The site on this GntR family transcriptional regulator, from Alphaproteobacteria, poses a mixed chemical problem. It is built mostly from beta strands, with loop and helix residues alongside, and it combines acidic side chains with an arginine, prolines and exposed backbone groups. A binder has to suit charged, polar and nonpolar surfaces all at once.

The target sequence is: METINRTSAEPYYLQLARILENQIKSGKFKAGDRVPGETELCRSFDLARSTVRETLRALEQQRLIRMVPRRGAYVNDPNDNQWKLQVTQGFLETEAHSPDRSIDTAVIQSGFEPLPSFASKALGLNDGERGFVLERVRHIDGKAAMHSTNYLPADVGAVLIGKPVLEGKASLNQTLRQAGFSIFAARREVAAIAAPADTAKELGLARGAPVLLIQSTSRGEDGRPFDFYRSFVRSDVVTISVDAEAHGEPARGDA

The starting binder is a 120-residue nanobody: EVQLVESGGRLVRTGGSLRLSCAASGLQSYSYVMSWFRQAPGKEREVVADISGRFGTTWHADFVKGRFTISRDNAKNTVYLQMNSLKPEDTAVYYCARRDLRGSGYYDHWGQGTQVTVSS

Structure prediction before any mutation:
Amino acid sequence: METINRTSAEPYYLQLARILENQIKSGKFKAGDRVPGETELCRSFDLARSTVRETLRALEQQRLIRMVPRRGAYVNDPNDNQWKLQVTQGFLETEAHSPDRSIDTAVIQSGFEPLPSFASKALGLNDGERGFVLERVRHIDGKAAMHSTNYLPADVGAVLIGKPVLEGKASLNQTLRQAGFSIFAARREVAAIAAPADTAKELGLARGAPVLLIQSTSRGEDGRPFDFYRSFVRSDVVTISVDAEAHGEPARGDA
Amino acid sequence: EVQLVESGGRLVRTGGSLRLSCAASGLQSYSYVMSWFRQAPGKEREVVADISGRFGTTWHADFVKGRFTISRDNAKNTVYLQMNSLKPEDTAVYYCARRDLRGSGYYDHWGQGTQVTVSS
């Protein structure tokens, strides 16, 4: 039974994190299992609650566990890829903190062209107005995961010229943020559909196989929509998640 | 190999109409933008209209709004520019061009051009 070395210079929360990580790696706690909660860890290891909270935060940051409000901490399935819809970060930014995953982005098409009506409407642009279109396919650990197209107003898309994002080597959201286009609010809608023919081809699916369609419009603080996307997601590869709480609704700030 | 051949340019009177054609061969996908450009003597080449290969949506420059219409016939692999209410200022060589969206994003194929002359 591993214990805290109280004479070590190493912080207690790092020692406890290593003990719990070893228990996960040894299989004492399996994917989906509940790990001991704060009260039990405080008692078992004779540690302050703040130390135990920092330990659990460190394990969650490493994606070894997932905190579920009022239910506790659960061991992650290393094969369970999640896209959390309630964050302003993009999928690539979220997964960049997961060293056990390989994300490969292929840019299928990019450039300025007359936008389709659904995109120009979502962006508050005139019919047929020229905008920038970026079509990408992402693989997670070699598996085709999603087929995504972003539609941007022409001035917003212009900041992408010459940037690594057009080679699949950088996050779109991060690239836009660095150029002054930060997400203040986003509206995201999810539907189950039969895969369109081009999506089925790009993702290696049978024609009409089920996919999740995620549509999102991102707006800056000024209320201007600057990124609308459609993402067709293989739900057998990526789990879409929302963390919800039952207490009090936040002040309304969505667009 | 992609080849673009324009036709239909000629002399017309002010107020007249003309339709230009761009016969395209070797198009293997819809991942392109087809454009009409024009270049008057001593002026820079300027874009007149675009059509998206994959969306079919069109865009027209403000200086031709309401007068020119780009369209396509996929069965004939032909892009058209319908030119109405022509003005002497529309006198130029008109070029058809393709921009490949799966590559560099530059216009990589151009036709040889067709002359439009609008007389007073």

Residues are numbered sequentially along each chain, without an antibody numbering scheme. All structures and changes in binding described here are computed predictions, not laboratory measurements.

In the starting model, all three of the nanobody's binding loops (CDR1, CDR2 and CDR3) touch the target. Each step edits the working design, meaning the best variant so far, and is compared with it.

## Step 1: Arg54Lys

Arg54Lys, in CDR2, gives a large predicted loss. The arginine lies against the target's Gln109 and forms salt bridges with its Glu113 and Glu135, while the lysine variant cannot be placed reliably on the target. Lysine keeps the positive charge, so arginine's longer reach or its broad, hydrogen-bonding guanidinium group probably matters. Arg54 stays.

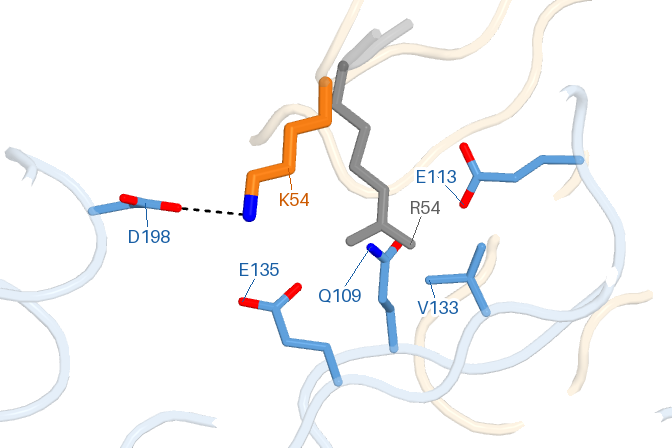
Arg54Lys, with the old side chain in gray, the new one in orange, and target residues including Gln109, Glu113 and Glu135 in blue. Dashes in these pictures mark polar contacts in a single prediction; some don't hold up in repeat predictions, and the text doesn't count them.

## Step 2: Arg54Ser and Arg102Gln

Pairing Arg54Ser with Arg102Gln in CDR3 also brings a large predicted loss. Serine is too short and lacks the charge to replace Arg54's salt bridges, while Arg102 only grazes the target's Ile108 and Gln109 before the edit. No dependable complex emerges, and the effects of the two edits cannot be separated. Both are dropped.

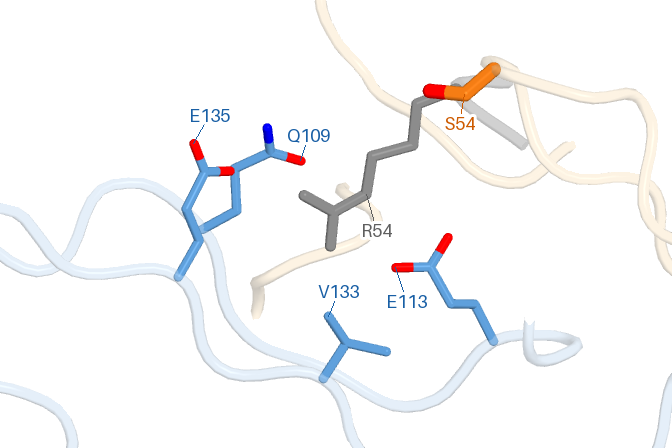
Arg54Ser overlaid on the earlier design's pose, near target Gln109, Glu113 and Glu135.

## Step 3: Trp59Asp

With Trp59Asp in CDR2, the predicted loss is large. Tryptophan rests against the target's Pro114 and Arg130, the kinds of side chain that pair well with an aromatic face. The aspartate variant's position is uncertain, which suggests that a negative charge is no substitute for the ring, even near an arginine. The working design is unchanged.

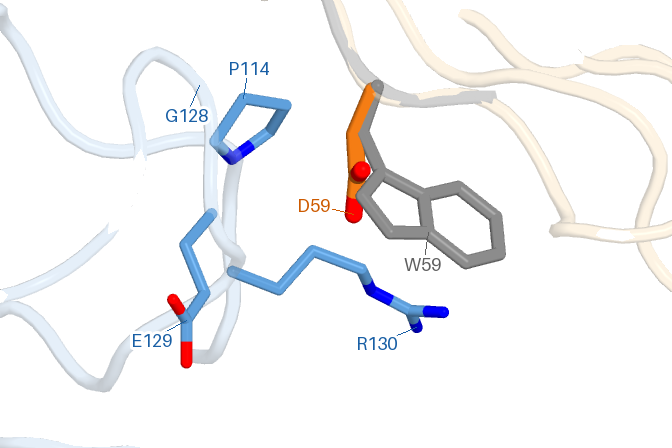
Trp59Asp overlaid on the earlier design's pose, beside target Pro114 and Arg130.

## Step 4: Val33Thr and Ser52Asp

Val33Thr in CDR1 and Ser52Asp in CDR2 together produce a large predicted loss. Both original residues meet the target's Glu113, valine by packing and serine through a hydrogen bond, and the variant has no convincing fit. Repulsion between the new aspartate and that glutamate is plausible, though the more polar threonine could contribute. Neither edit is kept.

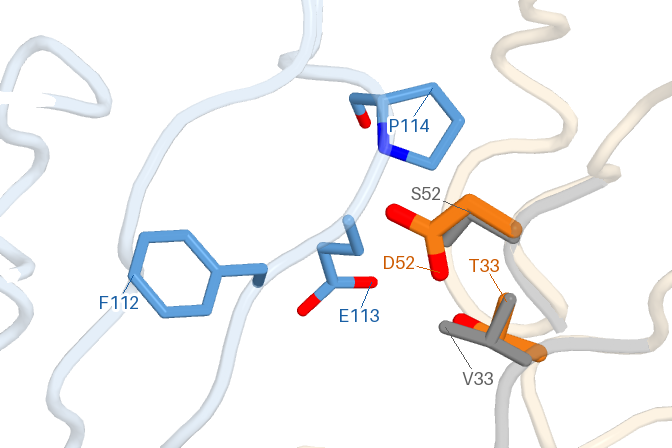
Val33Thr and Ser52Asp on the earlier design's pose, with target Phe112, Glu113 and Pro114.

## Step 5: Asp50Lys and Thr57Leu

The CDR2 edits Asp50Lys and Thr57Leu lead to a large predicted loss. Asp50 forms a salt bridge with the target's Arg130, while Thr57 hydrogen-bonds to the backbone of target Pro114 and touches both Pro114 and Leu115. Lysine would put like charges together, and leucine has no hydroxyl. Either could explain why the binder no longer docks convincingly, and both are set aside.

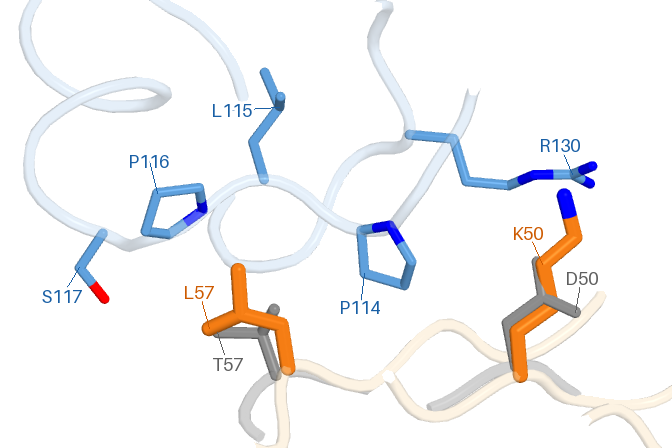
Asp50Lys and Thr57Leu on the earlier design's pose, with target Pro114, Leu115 and Arg130.

## Step 6: Leu101Asn

Leu101Asn, in CDR3, is a predicted loss. Leucine leans on the target's Gln109, and its backbone hydrogen-bonds to that of target Ser110. Asparagine could in principle keep the backbone bond, yet the variant's placement is unreliable, so the nonpolar side chain may help seat the loop. Leu101 remains.

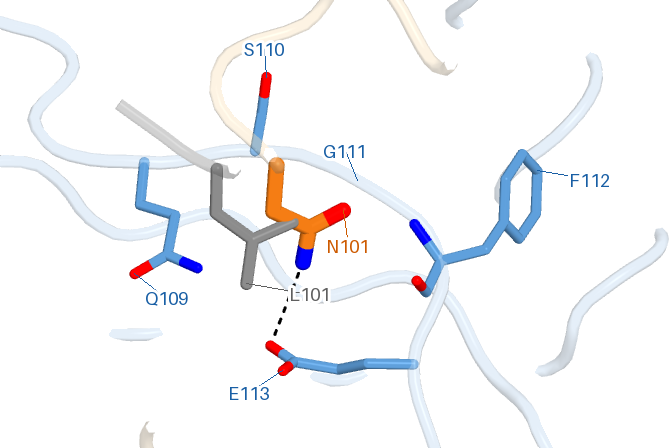
Leu101Asn beside the target stretch from Gln109 to Glu113.

## Step 7: Arg102Ser

On its own, Arg102Ser causes a large predicted loss. This CDR3 arginine only brushes the target's Ile108 and Gln109, so its contacts do not explain why the serine variant lacks a well-defined complex. Loop shape or overall charge may be involved. The starting sequence is still the working design.

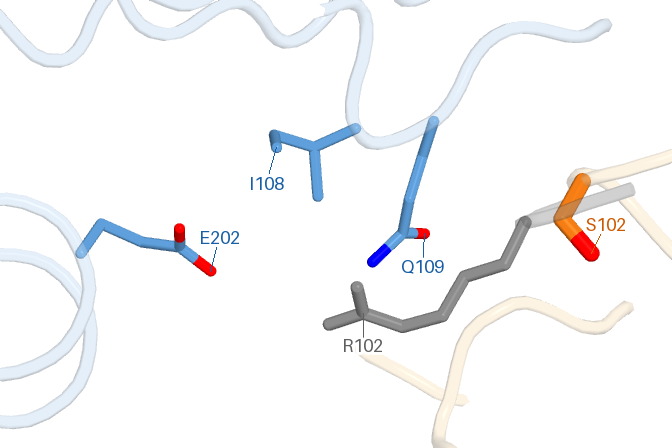
Arg102Ser with target Ile108, Gln109 and Glu202.

## Step 8: Thr57Ser

Thr57Ser, in CDR2, gives a large predicted gain. Serine keeps the hydrogen bond to the backbone of target Pro114 and still sits against that proline, but gives up the contact with target Leu115. Elsewhere, the binder's Arg99 is no longer close to the like-charged Arg130 of the target.

Removing a methyl group while keeping the hydroxyl may let the binder settle with less charge repulsion. Ser57 enters the working design.

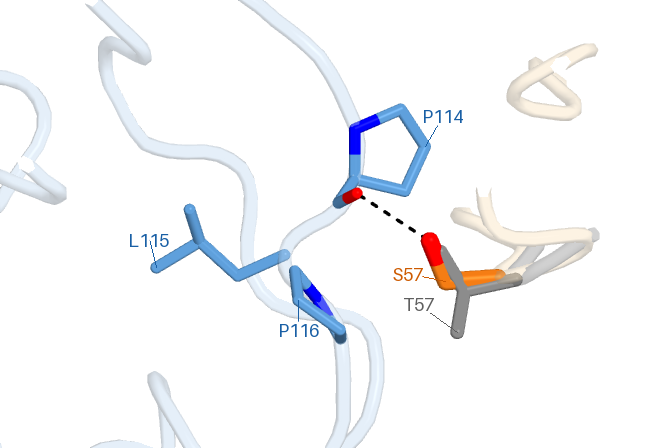
Thr57Ser next to target Pro114, Leu115 and Pro116.

## Step 9: Ser31Arg

In CDR1, Ser31Arg results in a large predicted loss. Serine hydrogen-bonds to the target's Gln109, whereas arginine makes only glancing contact with it. In this version of the loop, the edit appears to trade a useful bond for a long side chain without a partner. It is not carried forward.

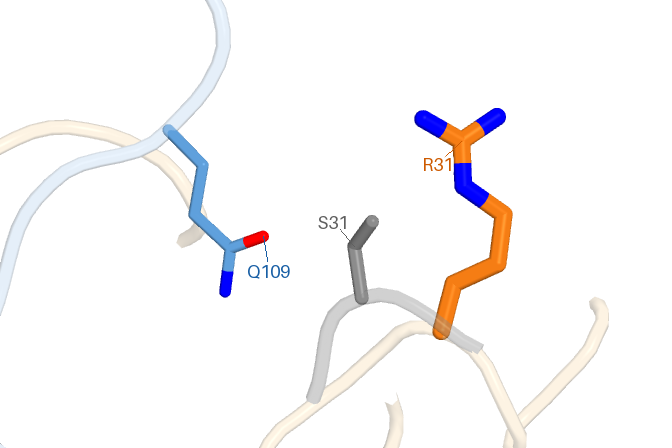
Ser31Arg beside target Gln109.

## Step 10: Leu101Val

Leu101Val comes out as a predicted loss. In the working design, this CDR3 leucine touches the target's Gln109 and Gly111 and pairs with the backbone of its Ser110. Valine retains only the Gln109 contact.

The rest of the interface shifts too. Binder Ser31 and Ser52 lose their hydrogen bonds, binder Arg54 gains one to target Gln109, and binder Arg99 picks up contact with target Gly111 and a salt bridge to Glu113. These additions evidently do not compensate. Taken with the asparagine result, this suggests that leucine's shape and nonpolar character both count, and it stays.

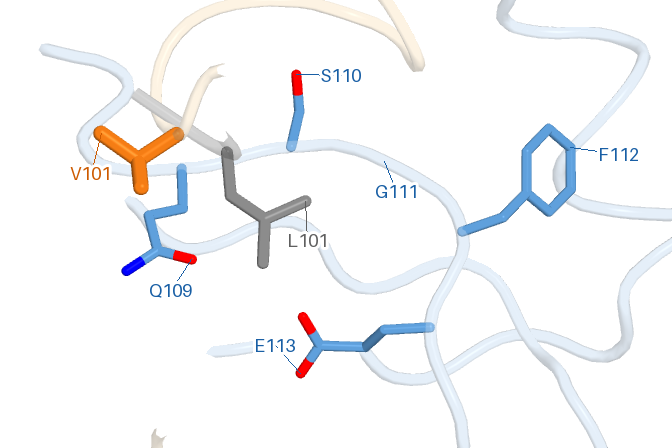
Leu101Val with target residues Gln109 through Glu113.

## Step 11: Tyr30Asn

Tyr30Asn, in CDR1, yields a predicted gain. Neither side chain makes lasting contact with the target, so the contacts offer no explanation, although an effect on the loop's conformation is possible. Asn30 joins Ser57 in the working design.

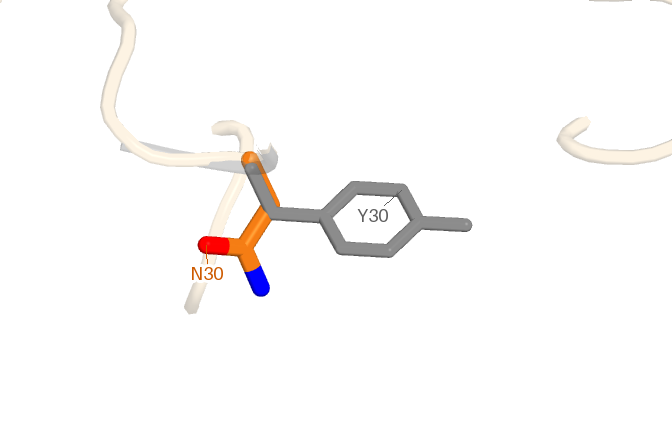
Tyr30Asn, with no target residue near enough to be drawn.

## Step 12: Gln28Thr and Ser31Arg

Combining Gln28Thr and Ser31Arg in CDR1 brings a predicted gain. Position 28 has no consistent target contact before or after. Arg31 replaces serine's hydrogen bond by lying along the target's Gln109 and forming salt bridges with its Glu135 and Glu202.

The binder's Arg54 also changes partners on the target. It leaves Gln109 and Glu113, settles against Glu135, hydrogen-bonds to Thr149 and forms a salt bridge with Asp198.

Ser31Arg is a predicted loss in step 9, so its surroundings seem to matter. Thr28, Asn30 or both may help it reach the acidic residues, but no variant separates these possibilities. Both new edits are kept.

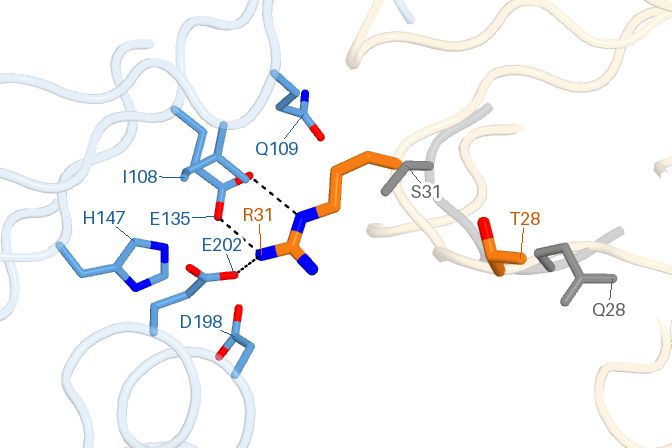
Gln28Thr and Ser31Arg, with target residues including Gln109, Glu135, Asp198 and Glu202.

## Step 13: Arg31Thr

Arg31Thr produces a large predicted loss. Threonine still touches the target's Gln109 but cannot form the salt bridges to its Glu135 and Glu202. Binder Arg54 also loses its packing against target Glu135 and its links to Thr149 and Asp198. This supports the idea that, in the present loop, the two arginines engage the acidic patch together. The working design keeps Arg31.

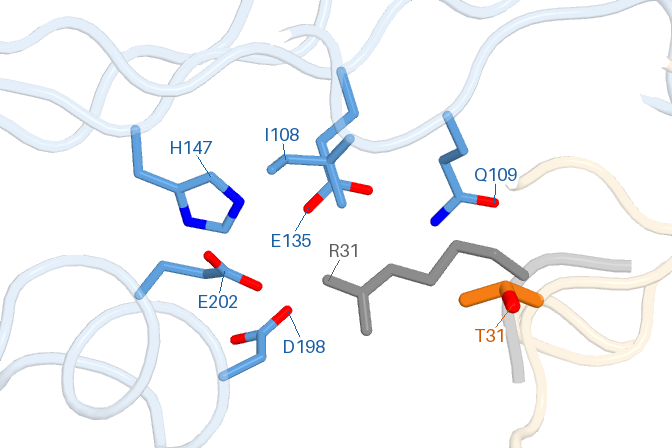
Arg31Thr near target Gln109, Glu135, Asp198 and Glu202.

## Step 14: Ser52His and Trp59Tyr

For Ser52His with Trp59Tyr, both in CDR2, the outcome is a large predicted loss. Histidine preserves the hydrogen bond to target Glu113 and also presses against it. Tyrosine keeps tryptophan's contact with target Arg130 but not with Pro114.

Meanwhile, binder Val33 loses touch with target Glu113. Binder Arg31 loses its salt bridge to target Glu202 and swaps its packing against Gln109 for a hydrogen bond. Crowding by histidine or the smaller ring of tyrosine could be responsible, and neither edit is adopted.

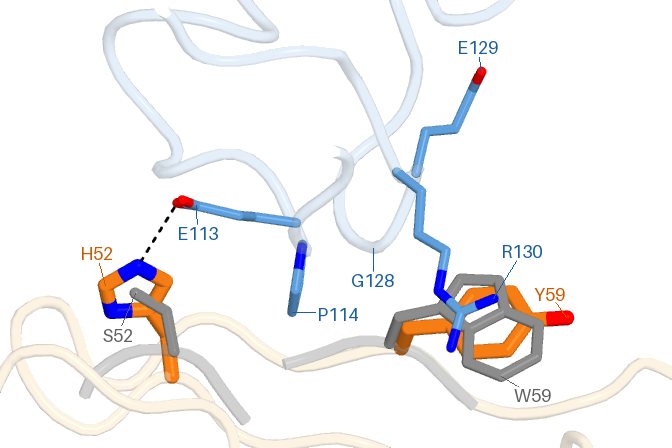
Ser52His and Trp59Tyr with target Glu113, Pro114 and Arg130.

## Step 15: Phe55Arg

Phe55Arg, in CDR2, registers a large predicted loss. Phenylalanine nestles among the target's Glu113, Pro116, Val133 and Tyr151. Arginine keeps the Pro116 contact, reaches target Phe118 and hydrogen-bonds to Tyr151, but leaves Glu113 and Val133. Binder Arg54 also stops packing against target Glu135. This largely nonpolar spot seems better filled by a ring than by a flexible, charged chain, and Phe55 stays.

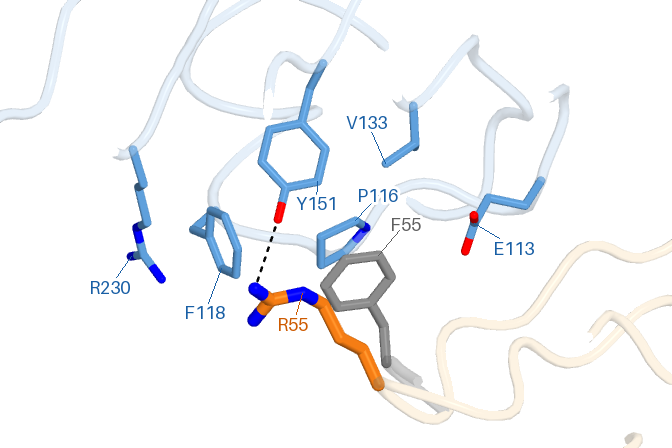
Phe55Arg among target Glu113, Pro116, Phe118, Val133 and Tyr151.

## What the target wants

The best design is the one from step 12. It carries Gln28Thr, Tyr30Asn, Ser31Arg and Thr57Ser, and shows a large predicted gain over the start, with a confidently modelled interface.

Its sequence is: EVQLVESGGRLVRTGGSLRLSCAASGLTSNRYVMSWFRQAPGKEREVVADISGRFGSTWHADFVKGRFTISRDNAKNTVYLQMNSLKPEDTAVYYCARRDLRGSGYYDHWGQGTQVTVSS

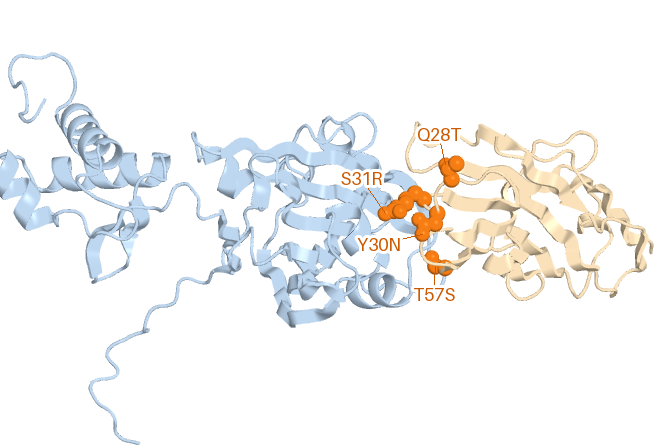
The whole final complex, with the target in pale blue, the binder in pale orange, and side chains that differ from the start as orange spheres.

The predictions favor arginines at binder positions 31 and 54, facing the target's Glu135, Asp198 and Glu202, though Arg31 is favored only in the loop that also carries Thr28 and Asn30. They favor aromatic rings at 55 and 59, with phenylalanine near target Pro116 and Tyr151, and tryptophan across target Pro114 and Arg130.

Small hydroxyl side chains appear to suit binder positions 52 and 57, where serines bond to target Glu113 and the Pro114 backbone. Leucine is preferred at 101, where the binder pairs with the target's backbone. The best model also retains binder Val33 against target Glu113, Asp50 opposite target Arg130, and Arg99 bonded to the backbone of target Phe112.

The predictions argue against replacing the aromatic rings with charged groups, or shortening the binder's arginines at 31, 54 and even the lightly engaged 102. Less certainly, because the evidence comes from paired edits, they disfavor extra bulk at position 52 and like charges facing the target's Glu113 or Arg130.